# Shaping a minibinder against an AP2 domain-containing protein

Let's begin with a tyrosine. It sits on a strand of our target, an AP2 domain-containing protein from an unclassified Sarcina, offering a broad aromatic face for a binder to lean on. Our binder is a helical miniprotein of 93 residues.

Here is the target: MTAKELQKYFKDHLVPSRLYNMKGGHHKNRICLGWDKNRQEWEVYYSEGKAKIGLMQFDNESEACQRMKEEVSTVMELIYGLKIVS

And here is the starting design: QSNLLALYKGMPKGSKSERLLEDVGIAMMYIRIIERSLEELEKNADDPETAKKIERLEKKRDDRRAELEDLKRQFAEAAAEERKKKGKKKKNQ

Folding the sequences together gives this model.
């Protein structure tokens, strides 16, 4: 799985764009997929401004994308559960 | 139960409750990521620098958990108001 394929998956499944970023960097509050050029590693983290919370590092794009997909999908299931009962 | 499209399809767009539900999701992601970090750090909890980091993350987690509960309450209120407006509009037609 590539980052481009994952972004298409999120768009196709109507995942709100506020929940994620596919281009790394620093963001107010969202899960991010990024590339660390110095370490030659893929990163998955929650960006809280300049802080990268829960940084996970992968040698492999597909593993990073699968991990991000799992986290976002779990949260989407949880919030949909709240919508149903509300 | 992993069919995300089927789960999300019914959300009204642009509503206050939709915005609040997104905020709930963001808070949940934050808390979940901190909880995983704490699990790893607890393996070395005897190290003083690790213990300090654990305390800081526990504070962040606890503060965000309180925000999450407040966001859930706000979501329920907004959703209820939106249902009342829908019912009132049907009644007036």
């Amino acid at each position: 799985m590539t980052a481009k394929e994952l972004q298409k998956y999120f768009k196709d499944h109507l995942v709100p764009s506020r929940l994620y970023n596919m281009k790394g960097g620093h963001h107010k509050n969202r899960i991010c997929l990024g590339w660390d050029k110095n370490r030659q590693e893929w990163e998955v983290y929650y960006s809280e401004g300049k802080a990268k919370i829960g940084l996970m590092q992968f040698d492999n794009e597909s593993e990073a994308c699968q991990r991000m997909k799992e986290e976002v999908s779990t949260v989407m299931e949880l919030i949909y559960g709240l919508k149903i009962v509300s | 139960q992993s069919n995300l499209l089927a789960l999300y399809k019914g959300m009204p767009k642009g509503s206050k409750s939709e915005r609040l539900l997104e905020d709930v999701g963001i808070a949940m992601m934050y808390i979940r990521i901190i909880e995983r970090s704490l699990e790893e750090l607890e393996k070395n909890a005897d190290d003083p620098e690790t213990a300090k980091k654990i305390e800081r993350l526990e504070k962040k987690r606890d503060d965000r958990r309180a925000e999450l509960e407040d966001l859930k309450r706000q979501f329920a209120e907004a959703a209820a108001e939106e249902r009342k407006k829908k019912g009132k509009k049907k009644k007036n037609q």

Every structure and outcome you will meet is predicted by a model, and none is measured.

That tyrosine is target Y46. The binder's second helix runs across it and a neighboring hydrophobic patch, between target R18 at one end and target E71 at the other. The first and third helices make flanking contacts. At each step, a few binder mutations are applied to the best design so far, which we call the template.

## S to M at position 2, N to T at 3, G to M at 25

The predicted consequence of these mutations is roughly preserved binding. Binder G25, in the second helix, only skims target V75 and I79, whereas methionine rests against I79. The two first-helix replacements merely graze target I84. The binder also shifts, trading some contacts for others, and we keep the template.

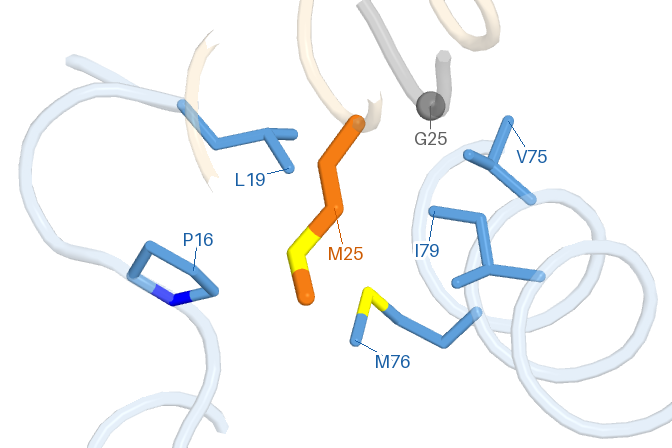
G to M at position 25 near target L19, V75 and I79, with the old side chain gray, the new one orange and target residues blue. In every panel, a dashed line is a polar contact in that particular model; the text counts only contacts that most of the models share.

## L to A at position 4, L to K at 5, R to A at 64

With these mutations, the binder is expected to bind more tightly. In the first helix, alanine keeps the contact with target H13 but gives up M76, and lysine lies against target L14 as leucine did. In the third helix, position 64 loses a faint touch on target Y46. Nothing here clearly explains the gain, but this becomes our template.

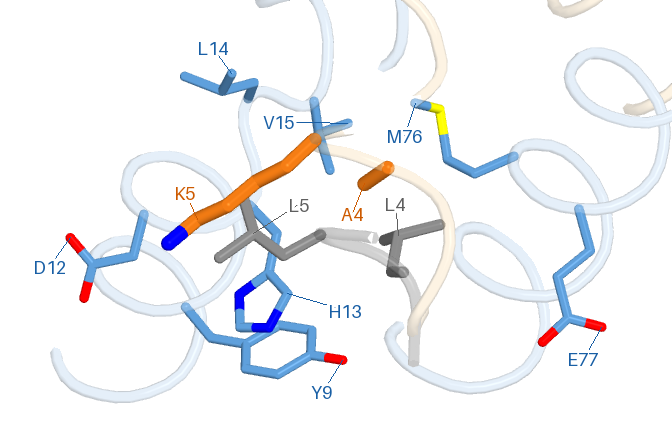
L to A at position 4 and L to K at 5, beside target H13, L14 and M76.

## K to Y at position 9, M to Y at 29, F to Q at 75

The model places this variant below the template in predicted binding. Tyrosine at 29, midway along the second helix, adds a hydrogen bond to target E71, but the binder moves and its R32 loses the salt bridge to that same glutamate. Loop position 9 loses a backbone hydrogen bond to target K83. Glutamine at 75, in the third helix, abandons the phenylalanine's contacts with target L82, K83 and S86. The template stands.

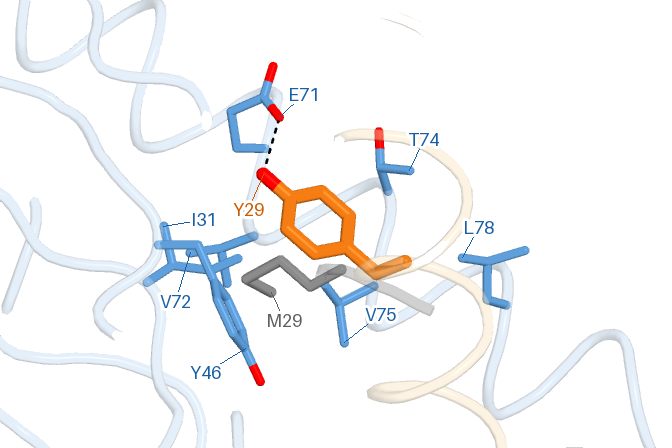
M to Y at position 29, among target I31, Y46, E71 and V75.

## I to T at position 33, K to A at 52, A to K at 66

For this variant, the interface is predicted to bind about as well as before. Threonine, smaller and more polar, keeps target Y46 and I53 while releasing I31 and G54, so this second-helix position seems to have some slack. Positions 52 and 66 make no lasting target contact in either form. Nothing is carried forward.

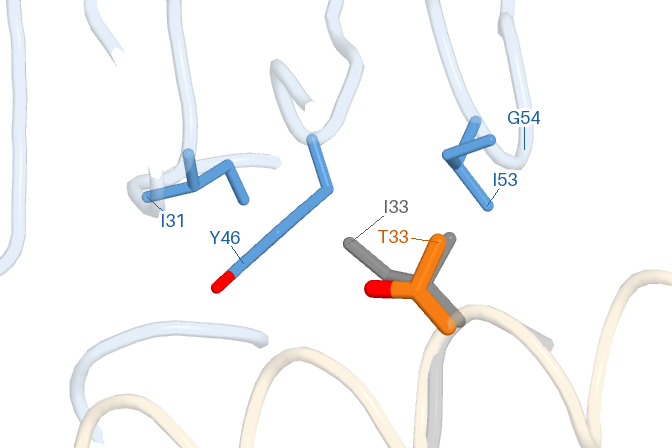
I to T at position 33, facing target I31, Y46, I53 and G54.

## N to D at position 3, K to Q at 60, F to H at 75

In the modelled complex, this variant binds less favorably than the template. Position 3 loses only a glancing contact with target Y80. The third helix loses more: neutral glutamine cannot keep the salt bridge from binder K60 to target E48, and histidine only brushes target L82 and S86, where the more hydrophobic phenylalanine sits snugly. Either loss could matter, and we discard the set.

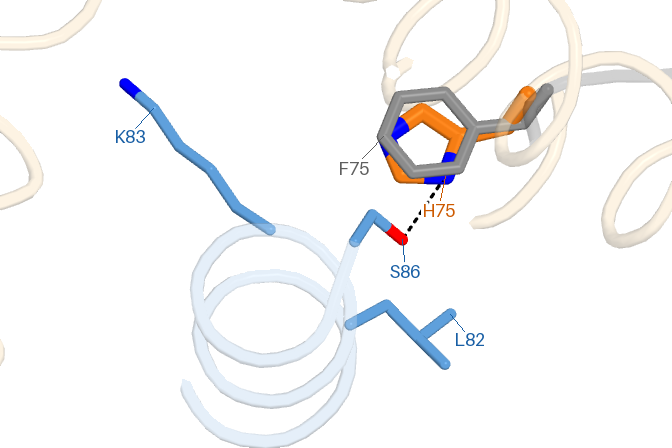
F to H at position 75, next to target L82, K83 and S86.

## R to K at position 19, R to M at 36, F to I at 75

The predicted consequence here is greatly weakened binding. The model cannot place the binder reliably, so we can only ask what is removed. Binder R19 lies against target R18, binder R36 pairs with target E71, and binder F75 supplies an aromatic contact. We cannot divide the blame, and the template stays.

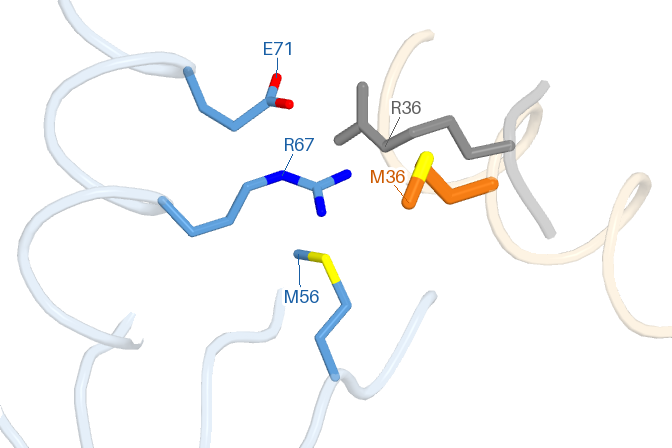
R to M at position 36, laid onto the template's pose near target M56, R67 and E71.

## G to M at position 25, M to V at 28, E to K at 39

With this trio, we expect tighter binding. Where glycine leaves a gap, methionine now reaches target P16, L19, M76 and I79. Valine, one turn along, keeps target V75 and L78 and adds I79. Position 39 stays clear of the target, while binder Y8 gains a hydrogen bond to the backbone of target L14.

Better filling of the hydrophobic patch is a plausible reason. Remember, though, that the same methionine brings no net gain in our first step, so it cannot take sole credit. All three mutations enter the template.

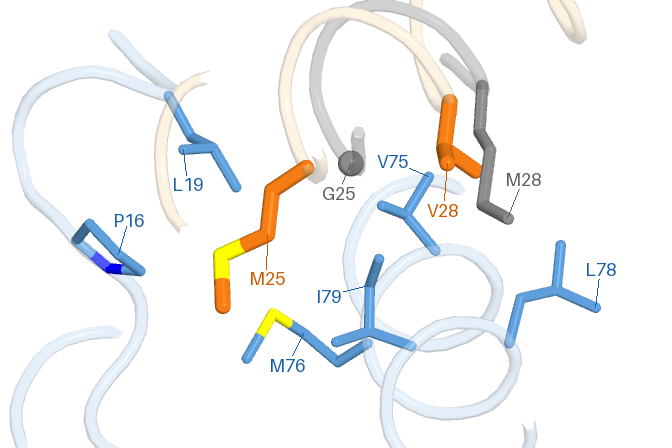
G to M at position 25 and M to V at 28, against target P16, L19, V75, M76, L78 and I79.

## L to W at position 21, I to W at 26, V to A at 28

Predicted binding puts this variant far below the template. Tryptophan at 21 gains contact with target I79 and Y80, but tryptophan at 26 leaves target R18 and L19 for N29 and E48, and alanine loses target V75. The binder shifts, suggesting that two bulky rings fit poorly along this helix. We keep the template.

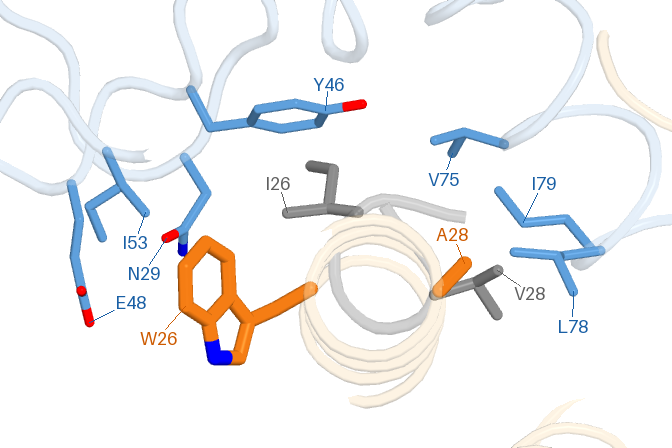
I to W at position 26 and V to A at 28, with target N29, E48, V75, L78 and I79.

## E to A at position 22, I to F at 26, R to E at 32

For this variant, the interface is predicted to bind far worse, and no dependable placement emerges. Alanine removes the salt bridge to target R18. Glutamate at 32 swaps the positive partner of target E71 for a like charge, and position 26 again receives a ring. Each is a reasonable suspect, and none is kept.

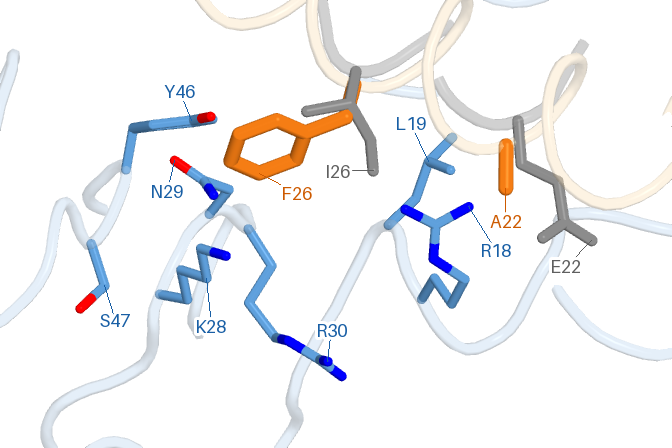
I to F at position 26 and E to A at 22, laid onto the template's pose near target R18, L19 and Y46.

## I to L at position 33, R to D at 36, S to Q at 37

In the computed complex, this variant binds about as favorably as the template. Look at position 36. Arginine pairs with target E71 but sits near the positive R67; aspartate pairs with R67 but sits near E71. Either charge finds one attraction and one repulsion, which may explain the tie. Leucine keeps target Y46, trading I53 for I31 and E71, and glutamine adds a hydrogen bond to the backbone of target G54. The template is unchanged.

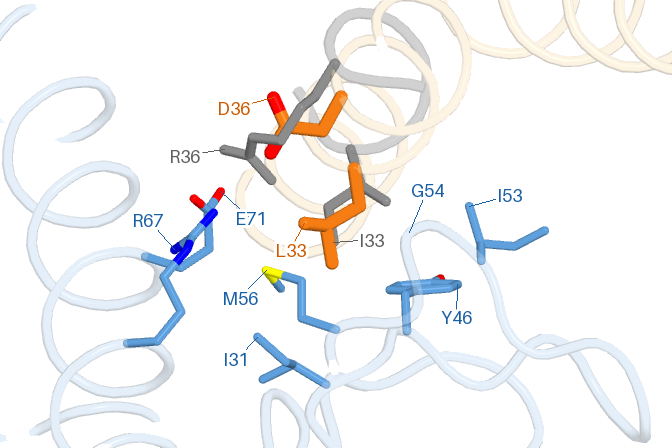
I to L at position 33 and R to D at 36, near target Y46, R67 and E71.

## M to I at position 29, R to I at 32, F to L at 75

The expected consequence is much weaker binding. Binder M29 spans target L19, R30, I31, Y46 and V75, while the shorter, branched isoleucine retains only L19. Isoleucine at 32 finds hydrophobic neighbors but forfeits the salt bridge to target E71. Leucine at 75 holds target I84 and loses V85. We set these aside.

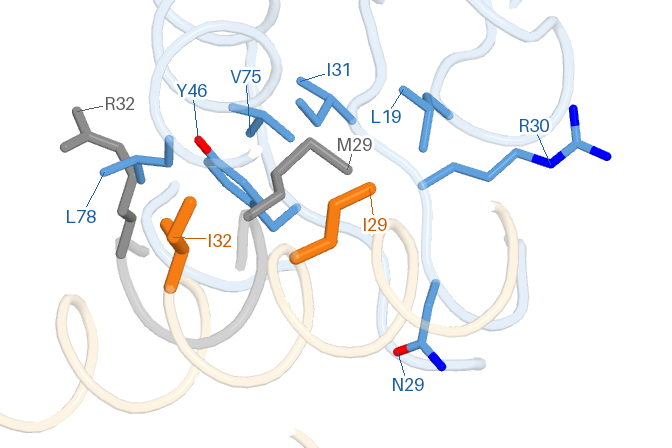
M to I at position 29 and R to I at 32, among target L19, I31, Y46, V75 and L78.

## L to Q at position 21, M to Y at 29, F to T at 75

With these mutations, the binder is expected to bind far less tightly. Tyrosine again donates a hydrogen bond to target E71, again in a shifted pose, and loses target L19 and R30. The polar replacements at 21 and 75 make no lasting contact. A new hydrogen bond apparently cannot offset the lost packing, so the template remains.

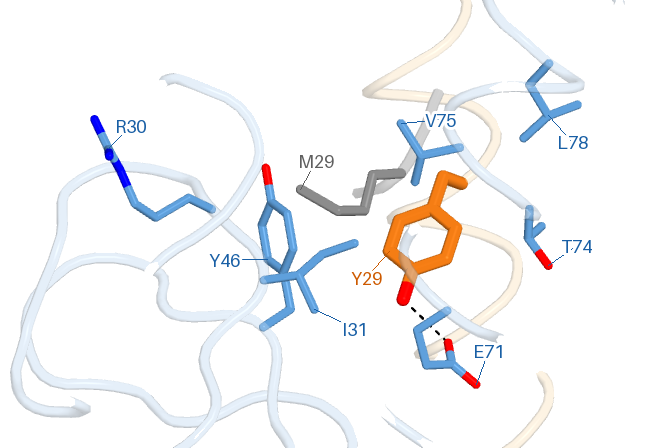
M to Y at position 29, surrounded by target I31, Y46, E71, T74 and V75.

## K to F at position 5, R to N at 36, K to W at 72

This variant falls below the template in predicted binding. Phenylalanine settles against target L14, and tryptophan exchanges target L82 for I79 and K83. However, neutral asparagine forms no salt bridge with target R67 or E71, and binder N3, A4 and L7 each lose a contact. We do not adopt it.

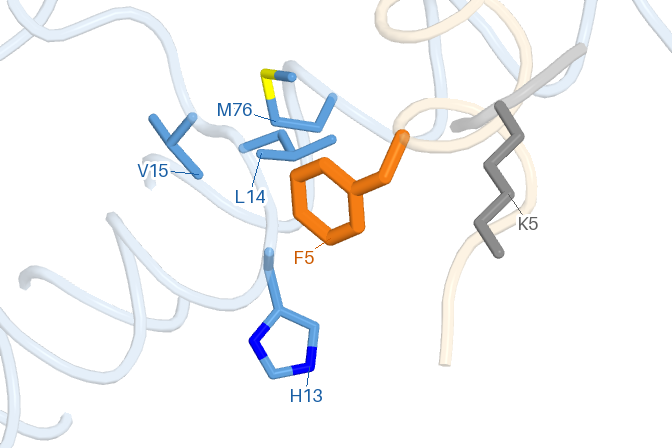
K to F at position 5 near target H13 and L14, with the old binder laid onto the new pose.

## L to M at position 21, Y to F at 30, K to P at 60

For this variant, the modelled interface binds far worse, with no trustworthy pose. Position 21 has little contact to lose. But notice that target E48 loses two partners at once: the hydroxyl of binder Y30 and the charge of binder K60. Proline may also disrupt the third helix. The template holds.

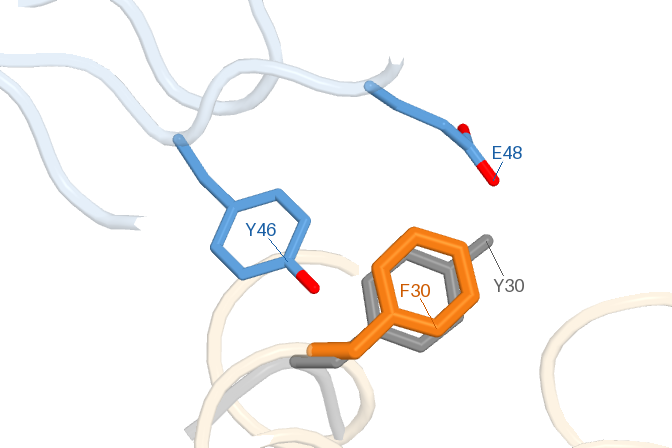
Y to F at position 30, laid onto the template's pose beside target Y46 and E48.

## Q to L at position 1, N to Y at 3, R to H at 32

In the predicted complex, this variant binds less favorably than the template. Leucine keeps target H13, and tyrosine adds target E77 to the contact with Y80. Histidine touches more of the target's helix, yet offers E71 only a hydrogen bond. Losing the salt bridge may outweigh the extra contacts. These mutations are dropped.

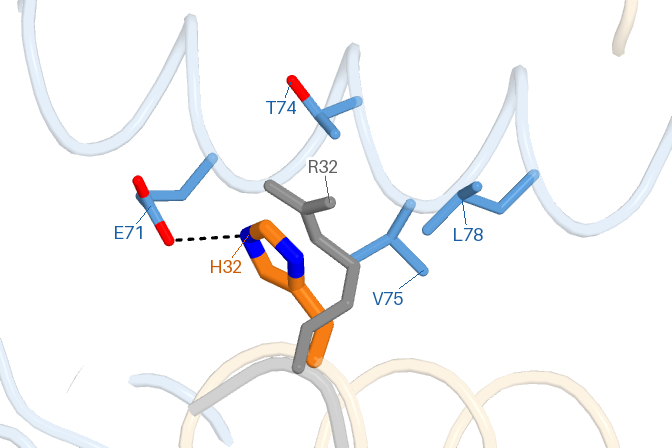
R to H at position 32, facing target E71, T74, V75 and L78.

## Q to H at position 1, M to D at 25, R to M at 36

The predicted consequence is sharply weakened binding, and the model finds no convincing arrangement. Aspartate would put a charge into the hydrophobic patch that binder M25 fills, a likely penalty. Position 36 also loses its salt bridge, and the effect of histidine at the binder's tip, beside target H13, is unknown. We retain the template.

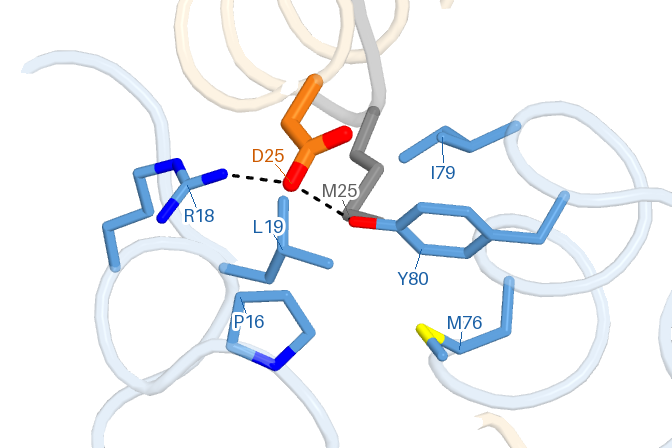
M to D at position 25, near target P16, L19, M76 and I79.

## What this target wants

Our best design combines the second and seventh steps. It is predicted to bind better than the start, with a confidently modelled interface.

Here is its sequence: QSNAKALYKGMPKGSKSERLLEDVMIAVMYIRIIERSLKELEKNADDPETAKKIERLEKKRDDARAELEDLKRQFAEAAAEERKKKGKKKKNQ

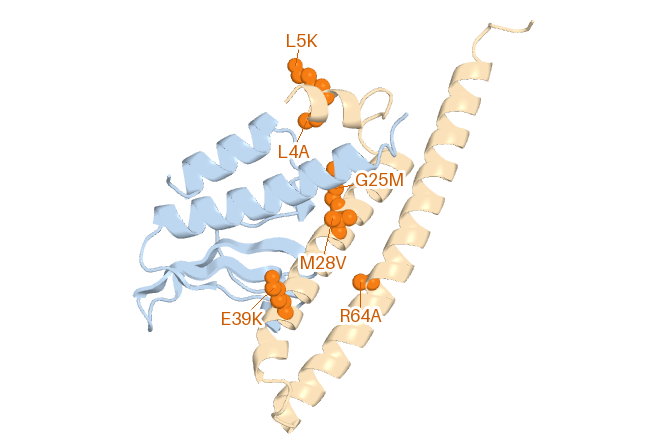
The final complex, with the target pale blue, the binder pale orange and side chains that differ from the start as orange spheres.

Because mutations come in groups, take these lessons as inferences. The predictions favor a hydrophobic center on the binder's second helix: flexible methionines at 25 and 29, and compact aliphatic side chains at 26 and 28, covering target L19, Y46, V75 and I79. Position 33 seems more forgiving.

Around that center, they favor matched polar partners: binder E22 and D23 for target R18, binder R32 for target E71, and binder Y30 and K60 for target E48. Position 36 appears to accept either charge, although every variant with a neutral residue there fares worse. On the flanks, keep binder Y8 against target L14 and phenylalanine at 75, whose replacements all occur in losing variants.

The predictions argue against rings at 26 or 29, a charge at 25, proline at 60, and trading the salt bridge at 32 for extra packing.